# A nanobody against limonene-1,2-epoxide hydrolase

The target was bacterial limonene-1,2-epoxide hydrolase: MTDTKEASEKLVRDFLGSWQGRSLETICSGFADNAVYRNVPVKPIEGIAAIRAIFQAFLDAFSDAKLDILALAAEPGLVLVERIDYFTMTDGRKVVLPVTGVFEVNNGKITRFSDYFDLADFERQSGIKL

The starting nanobody, numbered sequentially along its chain, was: EVQLVESGGGLVQPGGSLRLSCAASGRTLSDFSMAWFRQAPGQEREFVAGINGRIDIKLYADSVRGRFTNSRDNSKNTLYLQMNSLRAEDTAVYYCAAKDVNSGLTDLLGPEYYYWGQGTLVTVSS

Structure prediction before any mutation:
């Protein structure tokens, strides 16, 4: 009913784990319509429509994605996650990216998702300019 | 000076197809990341499709994904938007736009483009 520690943690774990399934609908299912997504080195992306566009572009660019959680701390409505993201680009290039993510959860939905990482490292490995 | 000229708009029935072209002059398209925007009467201009950077990462608005295909042919200095399965809601003036080829993927969604075409009208109506 409320955004308990356990419910918030489960929502975030389900989202992070969903990337291997490569379904945009499943990946986005936990997000609020007015959610804000930010790769913190760059500008935020506001609203589910823009978030879906960016996530689909990532799905199109990656042939595989696995987001391995290393550490997680949760409070009601707030989850912090240290992870390593493994991507295979469609041209065969491999990306290994340490990331820390911050999630706010309200009314059972992610309302803020902010990833902190080395932008230059991501861009060098992936060839993607964020 | 850089000019972008759209063409290919017109009247089409629902379910039909159109291919829009954006011919660039003054500079080569390889210098730019490119996008299509559209504006219906009484609406704000909205992002439709973009091509990011030198590796042609493509970005689509959710409302057009699967129906529209954005592409470019650098040898013809032309950006294309293939529009299939058109709906009445796709009626708008379509603009092509260009910004620095090094502009990031997330920046493609915003309206801050250096160059804009004059637009081409697409009307989807029986």
């Amino acid at each position: 009913m409320t955004d308990t520690k356990e419910a918030s943690e489960k929502l975030v774990r389900d989202f992070l784990g969903s990337w291997q399934g490569r379904s945009l609908e499943t990946i986005c299912s936990g997000f609020a319509d007015n959610a804000v997504y930010r790769n913190v080195p760059v500008k935020p992306i506001e609203g589910i429509a823009a978030i879906r566009a960016i996530f689909q572009a990532f799905l199109d660019a990656f042939s595989d994605a696995k987001l391995d959680i290393l550490a997680l701390a949760a409070e009601p409505g707030l989850v912090l996650v240290e992870r390593i993201d493994y991507f295979t680009m469609t041209d065969g290039r491999k990306v290994v990216l340490p990331v820390t993510g911050v999630f706010e959860v309200n009314n059972g939905k992610i309302t803020r998702f902010s990833d902190y990482f080395d932008l230059a490292d991501f861009e060098r490995q992936s060839g993607i300019k964020l | 000076e850089v000019q972008l000229v759209e063409s290919g708009g017109g009247l089409v029935q629902p379910g039909g197809s159109l291919r829009l072209s954006c011919a660039a002059s003054g500079r080569t398209l390889s210098d730019f990341s490119m996008a299509w925007f559209r504006q219906a009467p009484g609406q704000e201009r909205e992002f439709v499709a973009g091509i990011n950077g030198r590796i042609d990462i493509k970005l689509y608005a959710d409302s057009v994904r699967g129906r529209f295909t954005n592409s470019r042919d650098n040898s013809k200095n032309t950006l294309y938007l293939q529009m299939n399965s058109l709906r009445a809601e796709d009626t708008a003036v379509y603009y092509c736009a260009a910004k620095d080829v090094n502009s990031g993927l997330t920046d493609l969604l915003g309206p801050e483009y250096y160059y804009w075409g004059q637009g081409t009208l697409v009307t989807v109506s029986s």

All structures and outcomes here were computed, with a prediction rather than an assay deciding each comparison.

## CDR2, CDR3 and the target's C-terminal tail

Trial 1 evaluated leucine in place of Ile55 in the binder's CDR2. Predicted binding was about as strong as for the parent sequence, meaning the best design so far, and the mutation was not kept. Isoleucine had grazed target Gly127 and Ile128, whereas leucine rested against Gly127, apparently an even trade between similar hydrophobic side chains.

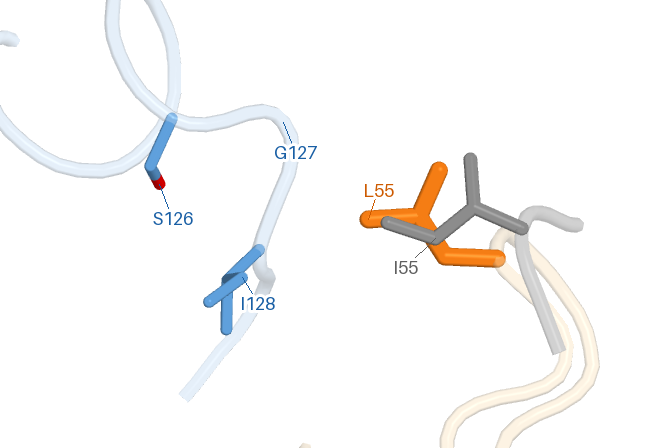
Leucine in place of Ile55 near target Gly127 and Ile128, with the old side chain gray, the new one orange and target residues blue. The close-ups each come from a single predicted structure, whose polar contacts are dashed; the text counts only contacts that most of the models share.

In trial 2, alanine in place of Gly104 in CDR3 produced far weaker predicted binding and was dropped. Glycine had lightly touched target Lys129 and Leu130, but the variant could not be placed reliably on the target. Even a methyl group may have disturbed this version of the loop.

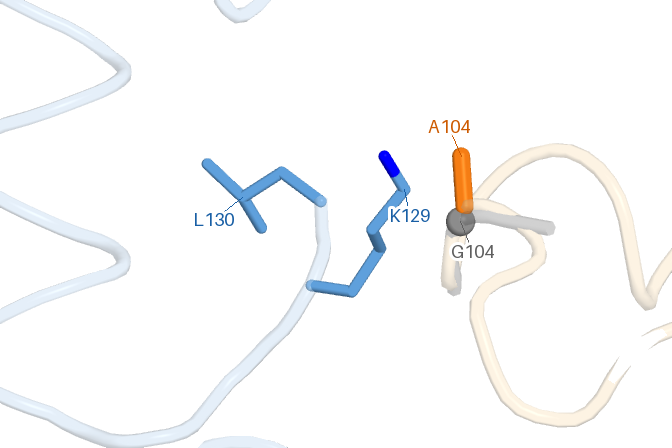
Alanine in place of Gly104, near target Lys129 and Leu130.

In trial 3, leucine in place of Ile55 with arginine in place of Thr106 was expected to weaken binding, and neither was kept. Leucine again lay against target Gly127 and had been neutral alone, which implicated the arginine in CDR3. Threonine had packed against target Ile45 and hydrogen-bonded to the backbone of Leu130. Arginine reached target Val42, Lys43 and Ile45 and bonded to the Lys43 backbone instead, probably a poor exchange for the hold on the tail.

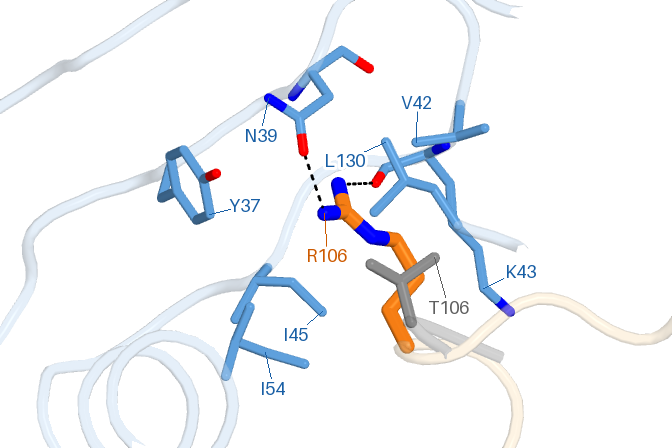
Arginine in place of Thr106, near target Val42, Lys43, Ile45 and Leu130.

Trial 4 evaluated methionine in place of Gly104. This binder was predicted to bind far more weakly than the parent sequence, which stood. Glycine's slight contact with the tail gave way to an uncertain placement, so a flexible side chain seemed no easier to accommodate than a small one.

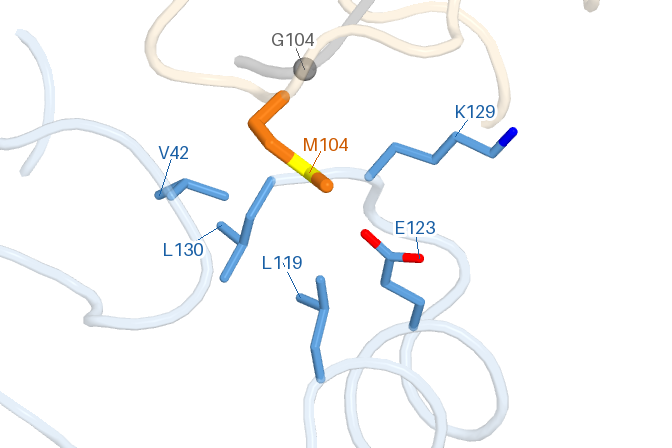
Methionine in place of Gly104, near target Val42, Lys129 and Leu130.

What tryptophan in place of Gly104 produced in trial 5 was much weaker predicted binding, and it was discarded. No dependable arrangement emerged to show what the large ring did where glycine had skirted target Lys129 and Leu130.

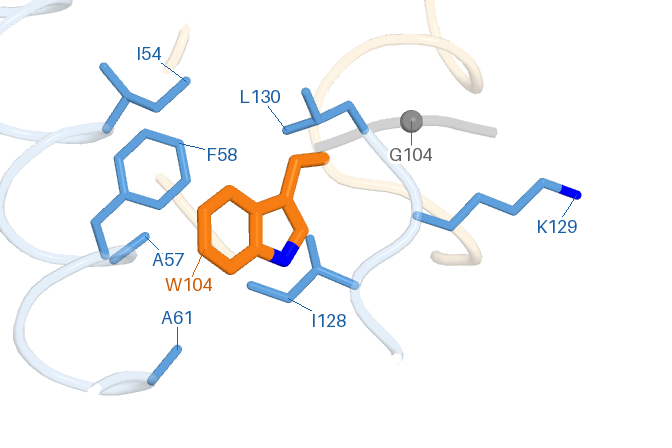
Tryptophan in place of Gly104, near target Phe58, Ile128 and Leu130.

Trial 6 put phenylalanine in place of Ser103, tryptophan in place of Thr106 and glutamate in place of Asp107. There was reason to expect far weaker binding, so none was retained. Beside threonine's bonds to target Leu130, serine had brushed target Lys129, and aspartate Lys43 and Leu130. Without a trustworthy complex, no single CDR3 mutation could be blamed.

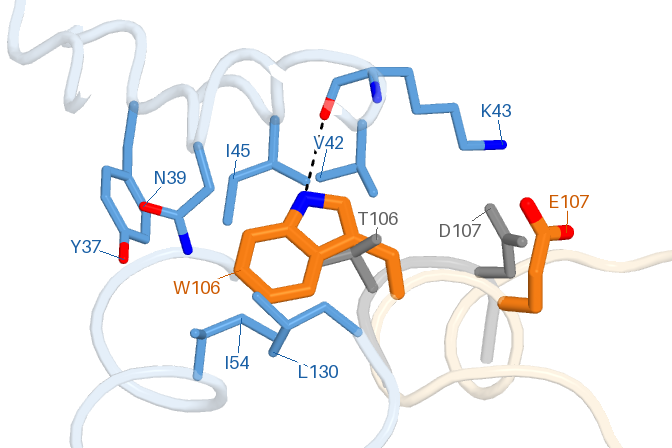
Tryptophan in place of Thr106 and glutamate in place of Asp107, near target Lys43, Ile45 and Leu130.

## The binder loops between the target's helix and tail

Trial 7 evaluated leucine in place of Ile55 with tyrosine in place of Ile57, both in CDR2. Computed binding roughly matched the parent sequence, which remained. Leucine shifted onto target Lys129. Where Ile57 had grazed target Ala57 and Ala61, tyrosine lay against Ile128 and Lys129 and hydrogen-bonded to the backbone of Gly127 and Lys129. CDR3 gained contacts too, including a backbone bond from Gly104 to target Leu130. The contacts did not explain why nothing improved.

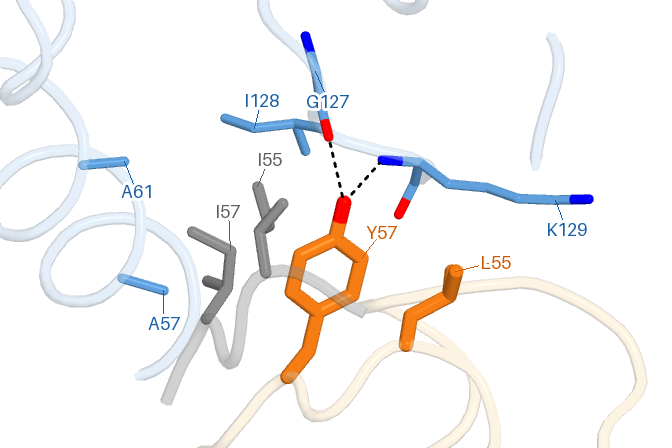
Tyrosine in place of Ile57 and leucine in place of Ile55, near target Gly127, Ile128 and Lys129.

In trial 8, valine in place of Leu59 with lysine in place of Gly104 produced far weaker predicted binding, and both were dropped. Leu59 in CDR2 had packed against Ala53 and Ile54 of the target helix. Shortening it might have cost hydrophobic contact, but the variant's position was uncertain, and changing Gly104 could have sufficed.

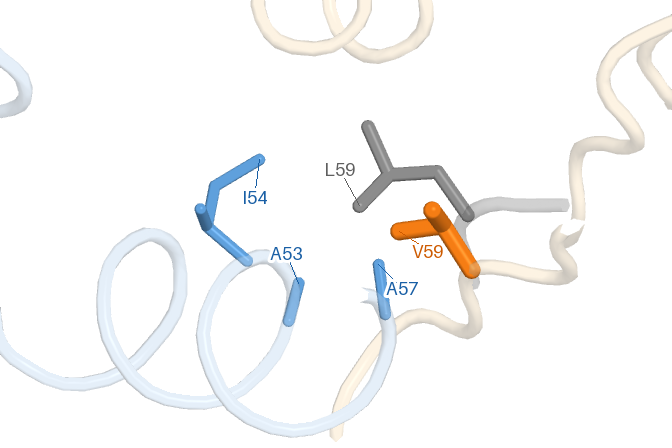
Valine in place of Leu59, near target Ala53, Ile54 and Ala57.

In trial 9, phenylalanine in place of Lys58 with tyrosine in place of Gly104 was expected to weaken binding greatly, and neither was kept. Lys58 in CDR2 had only skimmed target Ala57, as glycine had the tail. No reliable complex showed what either ring did.

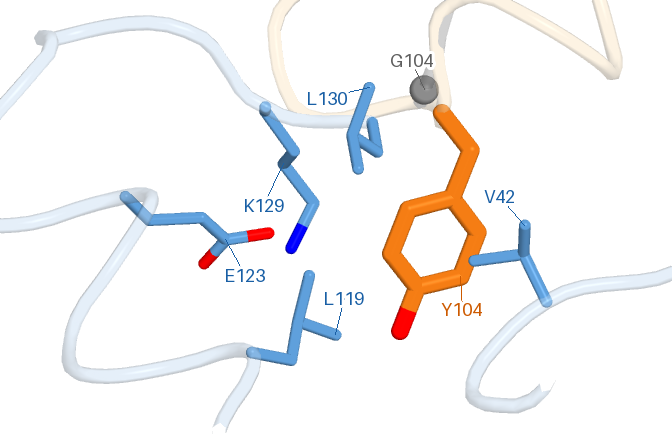
Tyrosine in place of Gly104, near target Val42, Lys129 and Leu130.

Trial 10 evaluated aspartate in place of Asn102 with proline in place of Gly104. This binder was predicted to bind far more weakly and was set aside. Both original CDR3 residues had brushed target Lys129. An acid might have attracted that lysine, but no settled arrangement supported the idea.

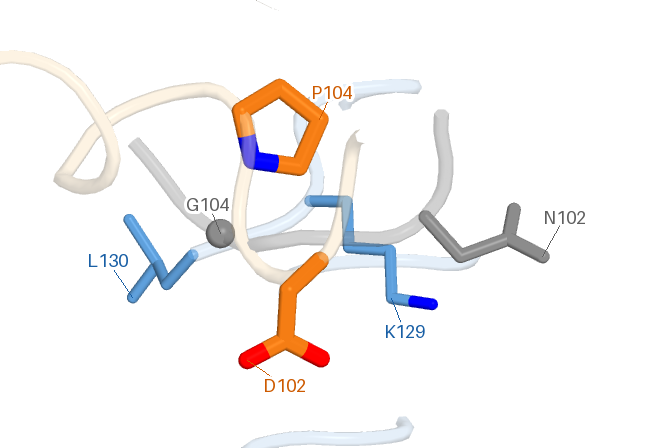
Proline in place of Gly104 and aspartate in place of Asn102, near target Lys129 and Leu130.

What leucine in place of Ile57 produced in trial 11 was tighter predicted binding, and this became the parent sequence. Isoleucine had scarcely reached target Ala57 and Ala61, while leucine packed against both and against Ile128. Moving the branch one carbon outward probably fitted the nonpolar surface between helix and tail better.

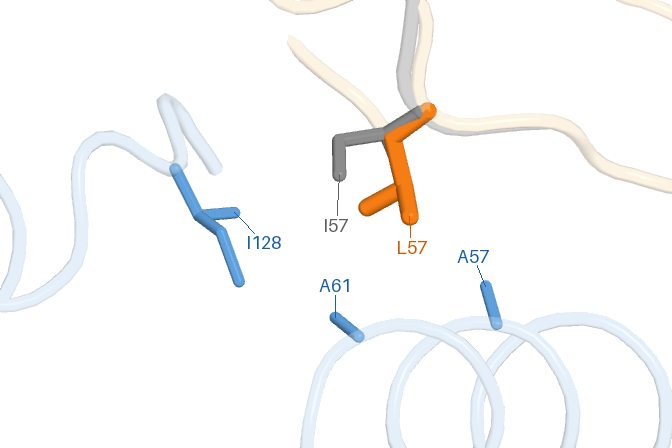
Leucine in place of Ile57, near target Ala57, Ala61 and Ile128.

## CDR3 along target Lys129 and Leu130

Trial 12 put aspartate in place of Asn102 and proline in place of Gly104 in the new parent sequence. There was reason to expect far weaker binding, and the pair was dropped. Light contacts with the tail again gave way to an unreliable placement, despite binder Leu57.

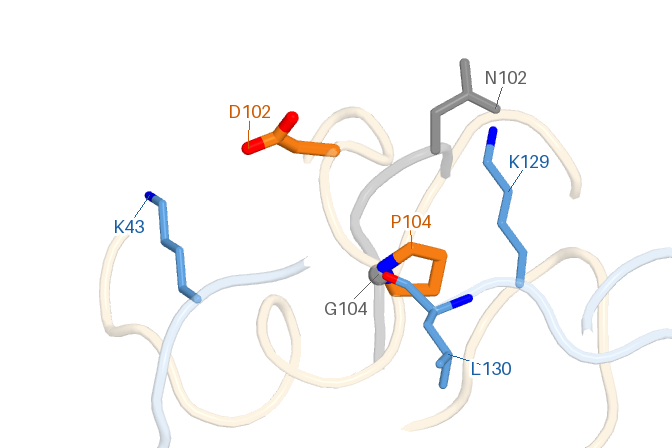
Proline in place of Gly104 and aspartate in place of Asn102, near target Lys43, Lys129 and Leu130.

Trial 13 evaluated glutamine in place of Asn52, alanine in place of Leu105 and isoleucine in place of Leu109. Modelled binding was weaker, and the parent sequence stood. Position 52 in CDR2 still grazed target Lys129, position 109 in CDR3 still covered target Ala50 and Ile54, and binder Leu59 gained contact with target Ala57. Alanine kept the backbone bonds to target Lys129 and Leu130 but lost leucine's packing against Ile54, a plausible cause that was not tested alone.

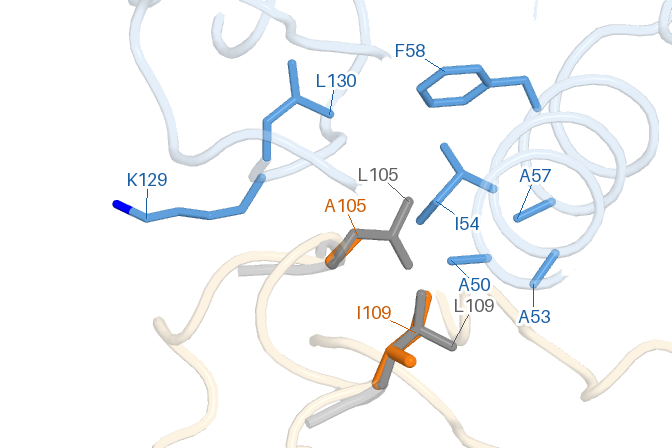
Alanine in place of Leu105 and isoleucine in place of Leu109, near target Ala50, Ile54 and Leu130.

In trial 14, tryptophan in place of Asn102 produced much weaker predicted binding and was discarded. Asparagine had brushed target Lys129, whereas tryptophan found no consistent partner. Binder Leu105 gained target Phe58, binder Leu109 moved from target Ala50 to Ile45, and binder Leu59 lost target Ile54, suggesting that the bulky ring shifted the whole interface.

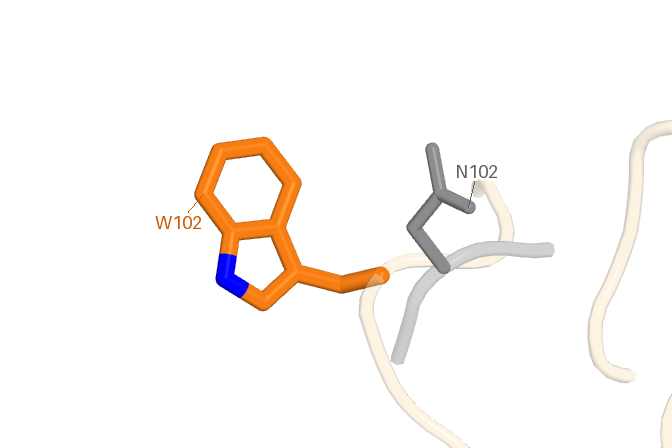
Tryptophan in place of Asn102, with the old binder laid onto the new pose and no target residue close enough to draw.

In trial 15, proline in place of Gly104 was expected to make binding far weaker, and it was not kept. Glycine's light touch on the tail was replaced by no dependable complex. In this parent sequence, proline alone was enough to cause the loss, perhaps by restricting the loop's backbone.

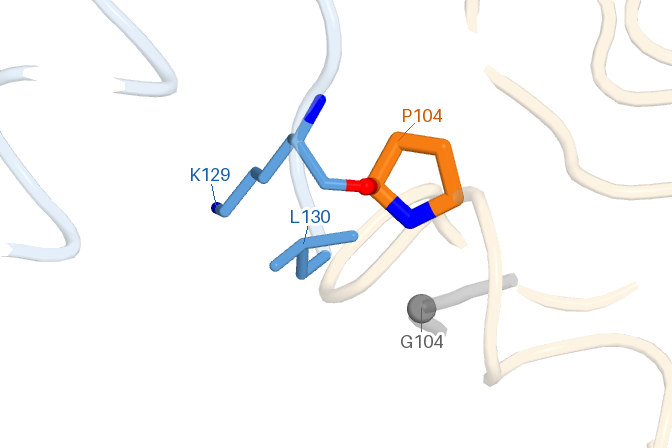
Proline in place of Gly104, near target Lys129 and Leu130.

## The target's Ile45 region and neighboring tail

Trial 16 evaluated glycine in place of Asp56 with phenylalanine in place of Thr106. This binder was predicted to bind more strongly, and both mutations entered the parent sequence. Position 56 in CDR2 had no lasting target contact before or after. Phenylalanine preserved threonine's packing against target Ile45 and its backbone-to-backbone bond with Leu130, while adding packing against Tyr37, Val42, Ile54 and Leu130. Binder Leu105 gained target Phe58, and binder Leu109 lost target Ala50. Filling this hydrophobic patch probably outweighed losing threonine's other hydrogen bond, although glycine might also have contributed.

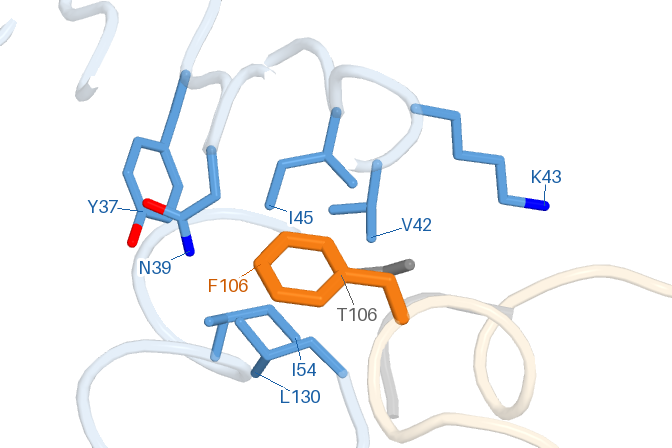
Phenylalanine in place of Thr106, near target Tyr37, Val42, Ile45, Ile54 and Leu130.

Trial 17 put aspartate in place of Asn52, leucine in place of Ile55 and proline in place of Gly104. Together they produced tighter predicted binding, and all were kept. Position 52 had no stable contact either way. Leucine added target Gly127 to isoleucine's packing against Ile128, and proline pressed against target Lys129 and Leu130, which glycine had only grazed. Binder Arg54 gained a hydrogen bond to the target Gly127 backbone, and binder Leu57 regained target Ile128. Binder Arg65 traded a like-charge approach to target Arg52 for packing against it and stopped packing against Gln56, while binder Leu105 lost target Ile54. The other new mutations, or the inherited Gly56 and Phe106, may have let proline fit, but no trial separated them.

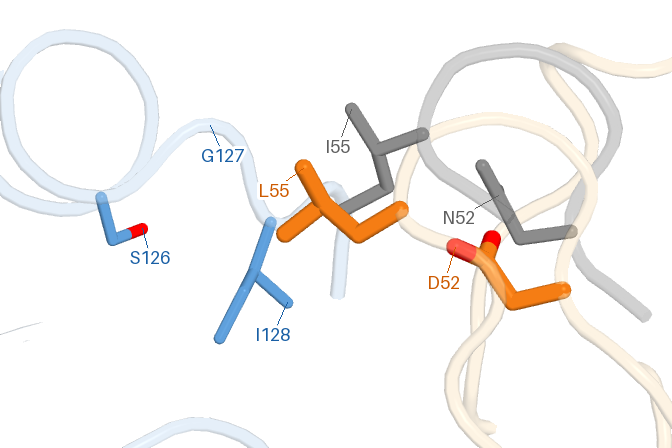
Leucine in place of Ile55 and aspartate in place of Asn52, near target Ser126, Gly127 and Ile128.

## The whole interface

Trial 17 gave the best design, predicted to bind far more strongly than the starting nanobody: EVQLVESGGGLVQPGGSLRLSCAASGRTLSDFSMAWFRQAPGQEREFVAGIDGRLGLKLYADSVRGRFTNSRDNSKNTLYLQMNSLRAEDTAVYYCAAKDVNSPLFDLLGPEYYYWGQGTLVTVSS

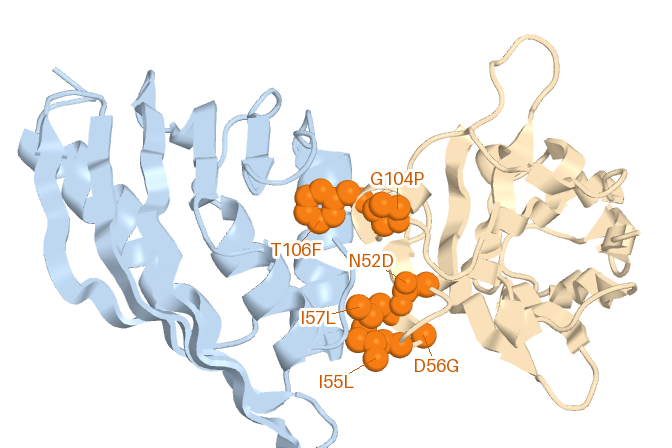
The final complex, with the target pale blue, the binder pale orange and side chains that differ from the start as orange spheres.

The predictions favored a binder that paired its backbone at positions 105 and 106 with target Lys129 and Leu130 and surrounded those bonds with hydrophobic packing. Phenylalanine at 106 covered the patch around target Ile45, while leucines at 57, 59 and 109 lined the helix and leucine at 55 met the tail. Of these choices, only Leu57 was shown to help alone. Acidic binder residues Asp62, in the framework, and Asp107 formed salt bridges with target Arg52 and Lys43, respectively.

The predictions disfavored tryptophan at 102 and combinations carrying arginine or tryptophan at 106 or alanine at 105. At 104 they favored glycine over every replacement tried, except proline in the final combination, so that proline was supported only alongside its accompanying mutations.